# Mutating a nanobody against Cohnella FtsJ

The target was the cell division protein FtsJ from Cohnella, possibly a single domain of it.

Target sequence: MKNLFLDDKRVAPDGYVLVKSVRQCIEYLERNAVARLSLDYNLGKNKPKGYRVALYMVRRKKFPPHITIHSNSPRGRMKMYRLLARHKPKGVSLEIRPLPTPLK

Starting nanobody, numbered sequentially along the chain: EVQLVESGGGVVQPGGSLRLSCVASRITFSSHIFAWYRQTPGNQRDWLATILDDGSKNYADSVKGRFTVSRDNAKNTVYLQMNSLRPEDTALYYCRDEDDDYWGQGTLVTVSS

Structure prediction before any mutation:
């Protein structure tokens, strides 16, 4: 089983395979068993957003057991979170990667 | 350009029913996911129901059992059947294309005696 990290700029964490686009991410999910998926929202100027991967998972009803949203776009990460939270089956974990501790 | 047009809002007494329609144009309707939301003044839009491209449906707890979402791909239309309406259902109702992030203009539902 693989761990998948969708980001167009950041280096993937140790033990993660890096994909840099929605297309690459979806192709990887179609071809491989993925245990952990970490999603970014913004993937470059004029590129499809990571939200498209969340839509793919909902449409196909196929979810990795562990999903993290690591985007620093507040609106983008909440858009993905709400979609996934509303539609994921029980037992799929969904978390937002902590931003730097908010000062409130 | 994608357009979503809601209709069917109006004034109804508590316990009554209304059927809202959302007609979509210039999109690949049958492959898209649609949702209904509502908004009261001064509040964020609340999610109510989603209908997937395969007809699968999900509901917010606040409307489950009273509201039914459906779609007619031949007419490019999404419906919201609202039964057992209560005064707290008074709101502006929106449909949204979840794939392309388009919103309709909204249709007003008023539930009052």
């Amino acid at each position: 089983m693989k761990n998948l990290f969708l980001d167009d700029k950041r280096v993937a964490p140790d033990g993660y395979v890096l994909v840099k686009s929605v297309r690459q991410c979806i192709e990887y999910l179609e071809r491989n068993a993925v245990a952990r998926l970490s999603l970014d929202y913004n993937l470059g100027k004029n590129k499809p957003k990571g939200y498209r991967v969340a839509l793919y998972m909902v449409r196909r009803k196929k979810f990795p057991p562990h999903i993290t949203i690591h985007s620093n776009s507040p609106r983008g990460r909440m858009k993905m979170y709400r979609l996934l939270a509303r539609h994921k089956p029980k037992g799929v974990s969904l978390e937002i990667r902590p931003l730097p501790t908010p000062l409130k | 350009e994608v357009q979503l047009v809601e209709s069917g809002g109006g004034v109804v007494q508590p316990g009554g029913s209304l059927r809202l329609s959302c007609v979509a144009s210039r999109i690949t309707f049958s492959s898209h996911i649609f949702a209904w939301y509502r908004q009261t003044p001064g509040n964020q839009r609340d999610w109510l129901a989603t209908i997937l491209d395969d007809g699968s449906k999900n509901y917010a707890d606040s409307v489950k059992g009273r509201f039914t979402v459906s779609r007619d791909n031949a007419k490019n239309t999404v419906y919201l059947q609202m039964n057992s309406l209560r005064p707290e259902d008074t709101a502006l109702y929106y449909c949204r294309d979840e794939d392309d992030d388009y919103w309709g203009q909204g249709t007003l539902v008023t539930v009052s005696s």

Every structure and binding effect described here was predicted by computation rather than measured.

## Design 1: D53V and N58L

The starting nanobody, serving as the current lead, received D53V and N58L in CDR2. Its Asp53 had formed a salt bridge with target Arg59, while its Asn58 had rested against target His87 and hydrogen-bonded to it. The predicted grip on the target was greatly loosened, and the complex could not be modelled reliably. Hydrophobic side chains can supply neither polar interaction, which may explain the loss, although the two effects could not be separated.

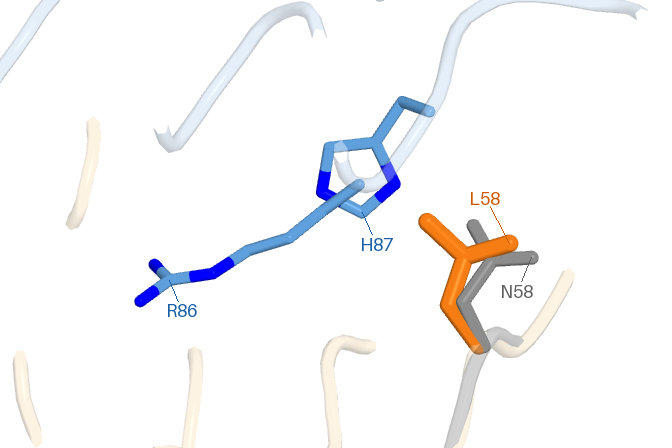
N58L near target Arg86 and His87, overlaid on the lead's pose, with the old side chain gray, the new one orange and target residues blue. The close-ups each come from a single predicted structure, whose polar contacts are dashed; the discussion ignores those that don't recur across predictions.

## Design 2: T50S and D54L

In CDR2, Thr50 had lain against target His87, and Asp54 had paired with target Lys61. Following T50S and D54L, the binder was predicted to bind about as strongly as before, and the lead was unchanged. Ser50 still met His87, but Leu54 found no steady partner, and binder Asn58 lost its hydrogen bond to His87. The salt bridge to Lys61 therefore seemed dispensable, at least alongside Ser50.

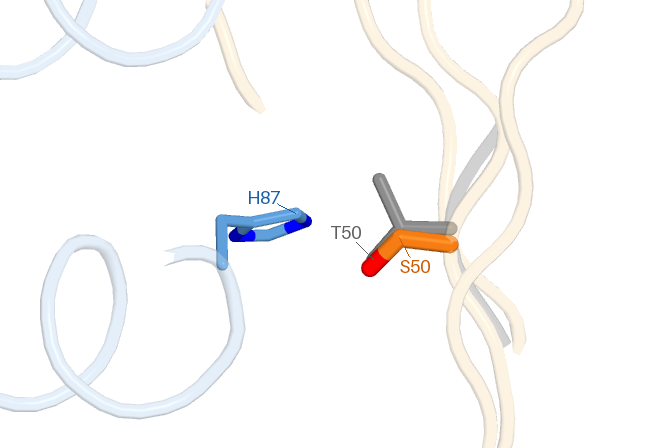
T50S beside target His87.

## Design 3: I33V and D99E

Ile33 in CDR1 had only grazed target Leu55, Val58 and Arg59, while Asp99 in CDR3 had formed a salt bridge with Arg59. With I33V and D99E, predicted affinity fell sharply, and no dependable binding arrangement emerged. Both mutations preserved chemical character but altered size, suggesting that reach mattered at one or both positions.

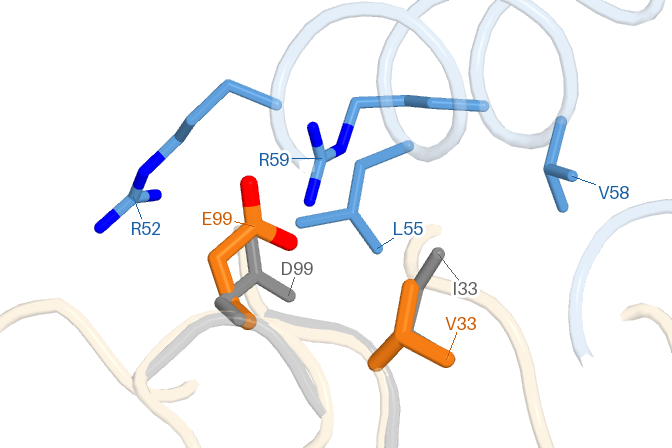
D99E and I33V overlaid on the lead's pose, near target Arg52, Leu55, Val58 and Arg59.

## Design 4: E98I

Glu98 in CDR3 had hydrogen-bonded to target Tyr51 through both its backbone and its side chain. The mutation E98I was predicted to be strongly affinity-reducing, and the binder's placement became uncertain. Isoleucine has no polar tip to offer the tyrosine, and its branching near the backbone may also have disturbed the loop.

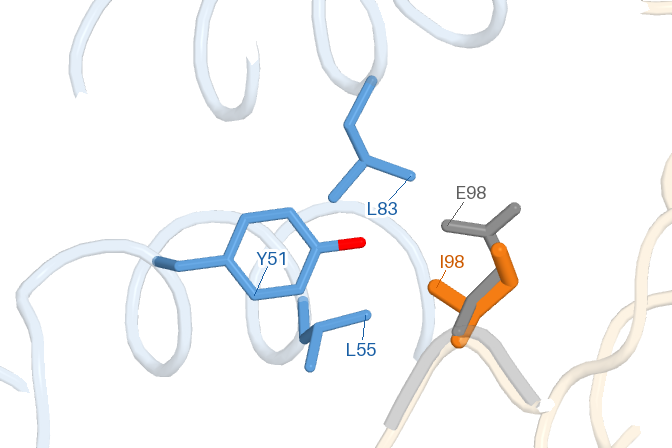
E98I overlaid on the lead's pose, near target Tyr51, Leu55 and Leu83.

## Design 5: S31F and E98D

Ser31 in CDR1 had made only glancing contact with target Arg59, whereas Glu98 had hydrogen-bonded to target Tyr51. Carrying S31F and E98D, the binder formed a far weaker predicted interaction than the current lead did, with no trustworthy model of the complex. Aspartate kept the charge but may have been too short to replace glutamate. The bulky Phe31 could equally have been responsible.

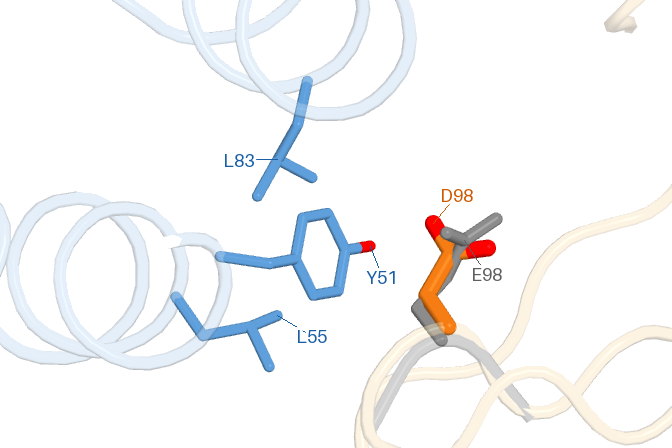
E98D overlaid on the lead's pose, near target Tyr51, Leu55 and Leu83.

## Design 6: D53W and E98I

This design combined D53W, at the CDR2 residue paired with target Arg59, and E98I, at the CDR3 residue bonded to target Tyr51. The variant lost much of its predicted affinity and could not be placed reliably. Because E98I had been highly damaging alone, the result revealed little about tryptophan at position 53, except that it offered no rescue.

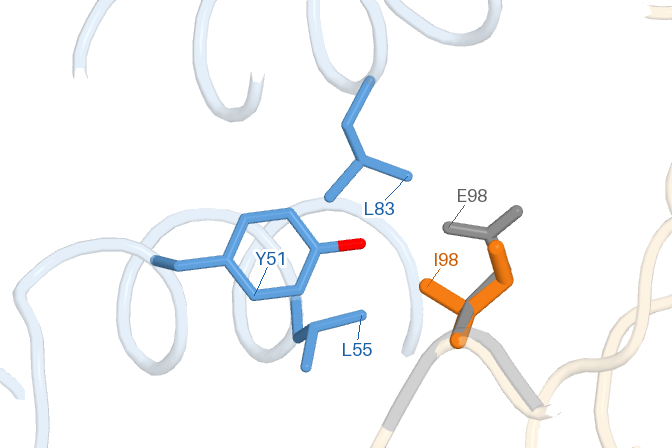
E98I overlaid on the lead's pose, with target Tyr51, Leu55 and Leu83.

## Design 7: I33E

The binder was altered by I33E, placing an acid where isoleucine had brushed target Leu55, Val58 and Arg59. Its predicted grip was severely weakened, and its position on the target was unresolved. Although Arg59 offered a positive charge nearby, Leu55 and Val58 are hydrophobic. Shielding a carboxylate from water beside them probably cost more than any attraction could repay.

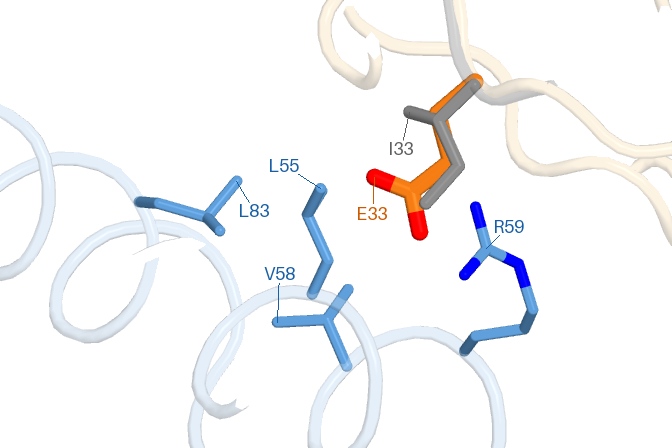
I33E overlaid on the lead's pose, near target Leu55, Val58, Arg59 and Leu83.

## Design 8: E98W

The CDR3 glutamate that had hydrogen-bonded to target Tyr51 was replaced with tryptophan. Following E98W, the binder was predicted to bind much more weakly, and no convincing complex was obtained. An aromatic ring can stack against tyrosine, but here, as with isoleucine, added hydrophobic surface apparently could not substitute for a slender, flexible acid.

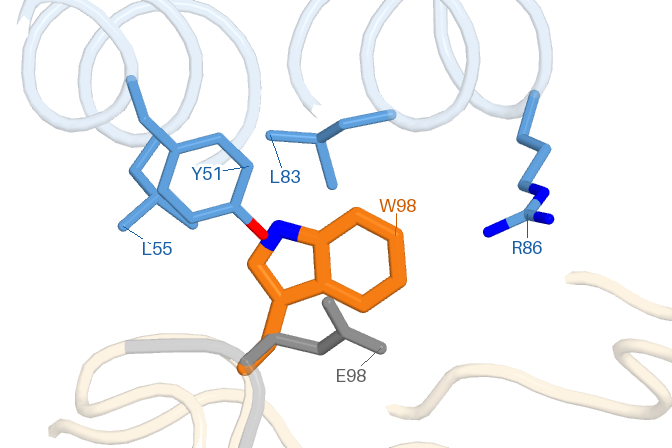
E98W overlaid on the lead's pose, near target Tyr51, Leu55, Leu83 and Arg86.

## Design 9: T50N

Thr50 in CDR2 had sat against target His87. With T50N, computed affinity dropped steeply, and the binding geometry became unreliable. Since serine had been tolerated in Design 2, polarity alone seemed insufficient. The space beside the histidine probably suited a small hydroxyl-bearing side chain better than a larger amide.

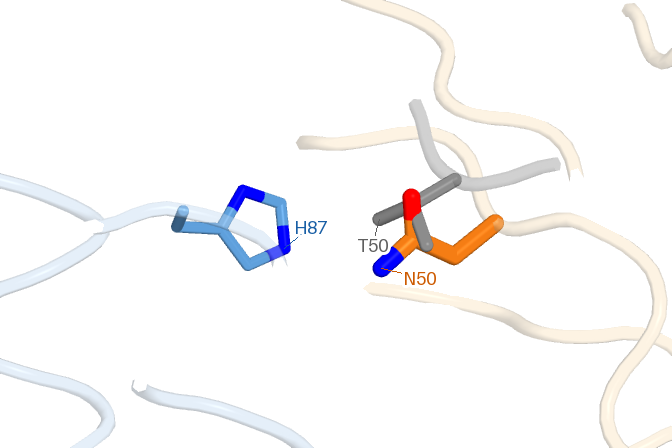
T50N beside target His87.

## Design 10: I33L and D54E

Ile33 in CDR1 had lightly touched target Leu55, Val58 and Arg59, and Asp54 in CDR2 had formed a salt bridge with target Lys61. Together, I33L and D54E were predicted to be affinity-enhancing, and this design became the current lead.

Leu33 grazed the same residues and Glu54 kept the salt bridge, so these contacts did not explain the gain. Leucine's more distant branch point or glutamate's extra reach may have eased the fit, but neither mutation was tested alone.

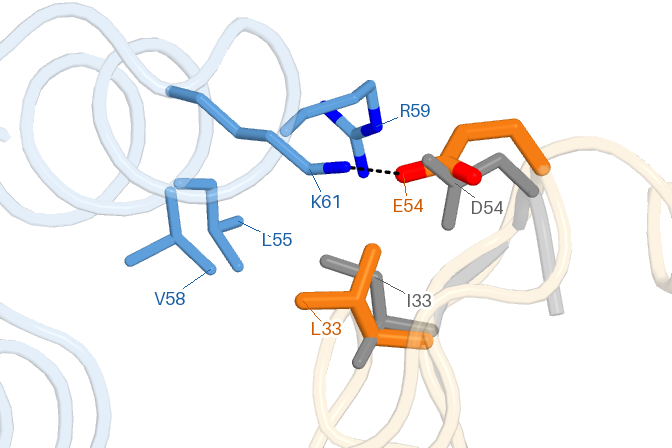
I33L and D54E near target Leu55, Val58, Arg59 and Lys61.

## Design 11: D99Q

Asp99 in CDR3 of the new lead had formed a salt bridge with target Arg59. Carrying D99Q, the binder had a much weaker predicted interaction than that lead. Gln99 merely skimmed target Arg52, Leu55 and Arg59. Binder Leu33 settled against Arg59, while binder Asn58 lost its hydrogen bond to target His87. Removing a negative charge between the target's arginines was the likely cause, although Design 3 had left open whether a longer acid would do.

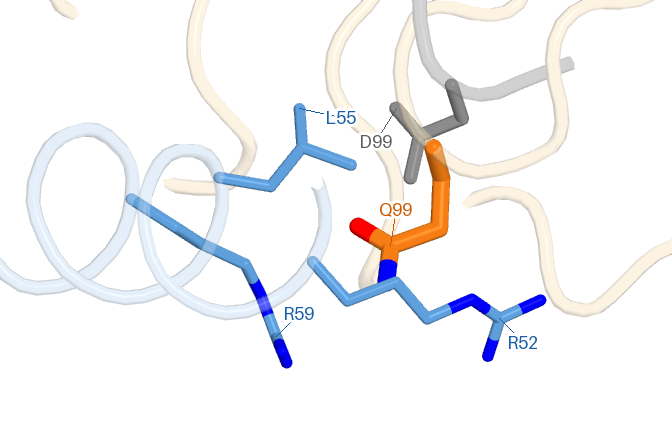
D99Q near target Arg52, Leu55 and Arg59.

## Design 12: T50F

In the current lead, Thr50 of CDR2 both touched target His87 and hydrogen-bonded to it. The T50F variant suffered a large loss of predicted affinity and had no well-defined placement. Phenylalanine removed the hydroxyl and added a large ring. Like the asparagine result, this suggested that there was little room beside His87.

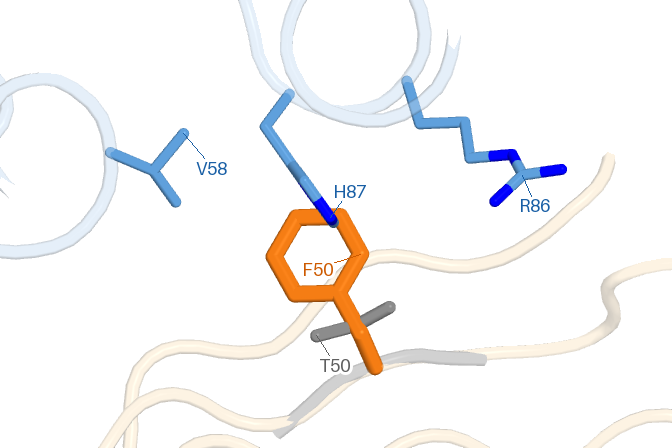
T50F overlaid on the lead's pose, near target Val58, Arg86 and His87.

## Design 13: L33I and L52Q

The binder was altered by L33I and L52Q. Leu33 in CDR1 had skimmed target Leu55, Val58 and Arg59, and Leu52 in CDR2 had leaned on Val58. The predicted grip was greatly loosened, leaving no credible model of the complex. Isoleucine had been workable in the starting nanobody, so suspicion fell on Gln52, whose amide may have sat poorly against the valine. The reversion at position 33 could still have contributed.

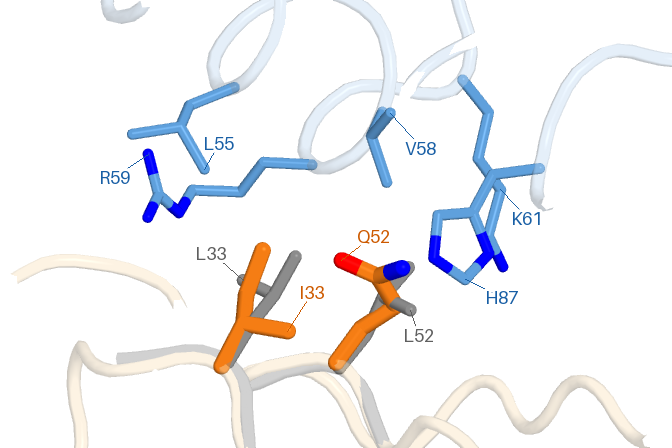
L52Q and L33I overlaid on the lead's pose, near target Leu55, Val58, Arg59, Lys61 and His87.

## Design 14: S56I

Ser56 in CDR2 had hydrogen-bonded to Lys61, in a loop of the target. Following S56I, the binder was expected to bind far more weakly, and its orientation could not be established. Isoleucine cannot accept a hydrogen bond through its side chain, and its bulk may also have crowded the lysine or strained CDR2.

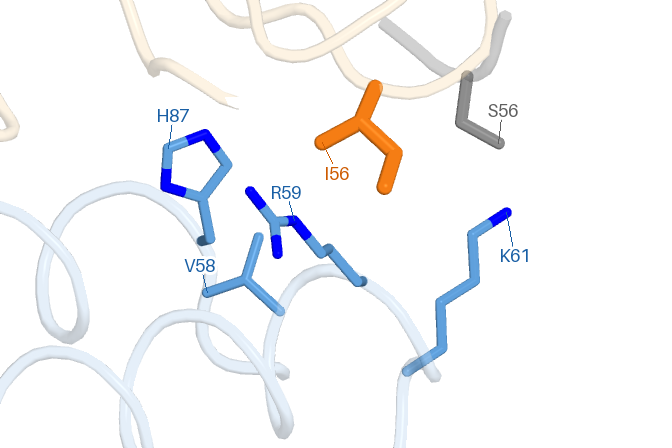
S56I near target Val58, Arg59, Lys61 and His87.

## Design 15: L52R

Leu52 in CDR2 had made a hydrophobic contact with target Val58. With L52R, predicted affinity rose, and this design became the current lead.

The binder's new Arg52 lay along target Val58, Arg59 and Lys61 and hydrogen-bonded to the backbone of Val58. Binder Leu33 also closed against Val58. Arginine's long stem probably preserved the nonpolar contact while its tip reached the backbone, a combination that the shorter glutamine may have been unable to offer. These gains apparently outweighed the nearby positive charge of Lys61, the loss of binder Asp53's salt bridge to Arg59, and the loss of binder Asn58's hydrogen bond to target His87.

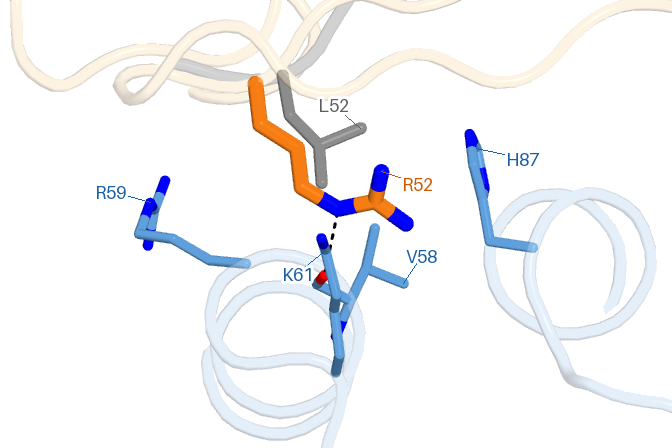
L52R near target Val58, Arg59, Lys61 and His87.

## Design 16: N58A

Asn58 in CDR2 still rested against target His87 in the current lead, though without a hydrogen bond. N58A was predicted to be strongly affinity-reducing. Ala58 scarcely reached the histidine, and binder Arg52 lost its close contact with target Arg59. Asparagine thus seemed valuable for its shape, although size alone might not suffice, given the loss seen with leucine and Val53 in Design 1.

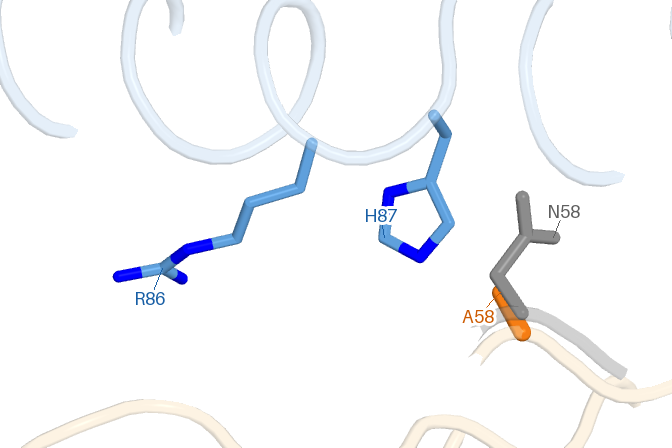
N58A near target Arg86 and His87.

## Design 17: E98P and D99Y

In CDR3, the backbone of Glu98 had hydrogen-bonded to target Tyr51, while Asp99 had touched target Leu55 and paired with Arg59. Carrying E98P and D99Y, the binder formed a far weaker predicted interaction than the current lead did, and the complex was poorly defined. Proline restricts the backbone and tyrosine removes the charge, so either could have been responsible.

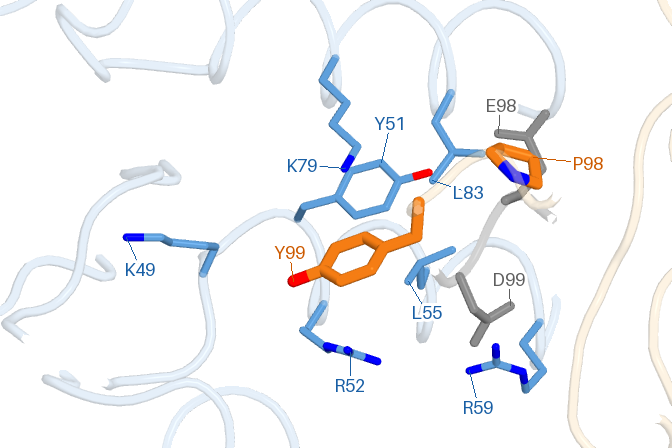
D99Y and E98P overlaid on the lead's pose, with target residues including Tyr51, Arg52, Leu55 and Arg59.

## Design 18: L33V

Leu33 in CDR1 now fitted closely against target Val58 and Arg59. The L33V variant lost much of its predicted affinity and could not be positioned with confidence. Valine is hydrophobic but shorter, and it probably failed to span the gap to the target helix. This fitted Design 3, which had also contained Val33.

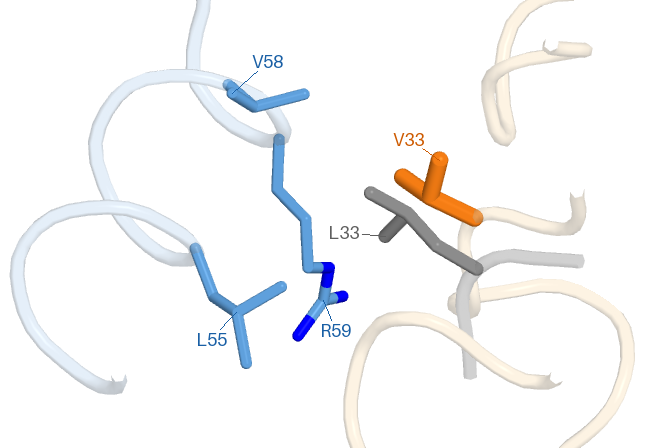
L33V near target Leu55, Val58 and Arg59.

## What the target wanted from a binder

The best binder was Design 15, which carried I33L, L52R and D54E. Its predicted binding was far better than that of the starting nanobody, although the modelled interface was only moderately certain.

Final sequence: EVQLVESGGGVVQPGGSLRLSCVASRITFSSHLFAWYRQTPGNQRDWLATIRDEGSKNYADSVKGRFTVSRDNAKNTVYLQMNSLRPEDTALYYCRDEDDDYWGQGTLVTVSS

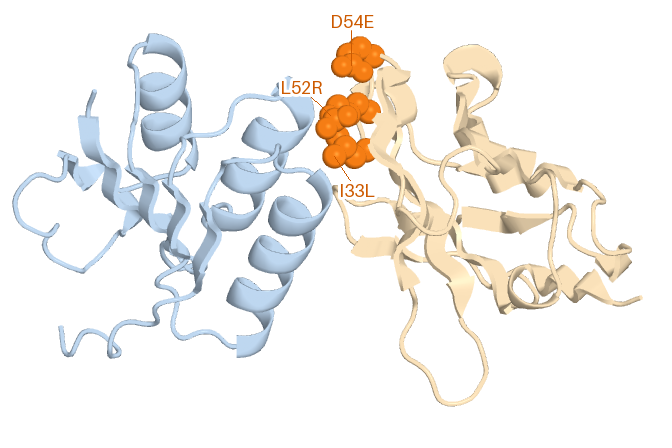
The final complex, with the target pale blue, the binder pale orange and the side chains that differ from the start as orange spheres.

The predictions favored an acidic CDR3 against this basic, largely helical surface. Binder Asp99, Asp100 and Asp101 paired with target Arg59, Arg52 and Lys79, respectively, while binder Glu98 held target Tyr51 through its backbone. Every design that replaced Glu98 or Asp99 was predicted to bind much more weakly. Asp100 and Asp101 were never varied, nor were framework Tyr37 and Trp47, which met target Arg86.

Around target Val58 and Arg59, the predictions favored side chains with enough reach and nonpolar surface: leucine at binder position 33 and arginine at 52. Target His87 was best served by a small hydroxyl-bearing residue at binder position 50 and asparagine at 58. Beside target Lys61, serine was preferred at binder position 56, while position 54 carried glutamate but seemed more forgiving.

The changes to avoid, according to the predictions, were shortening or charging binder position 33, enlarging 50 or 56, trimming 58, making 98 hydrophobic and neutralizing 99.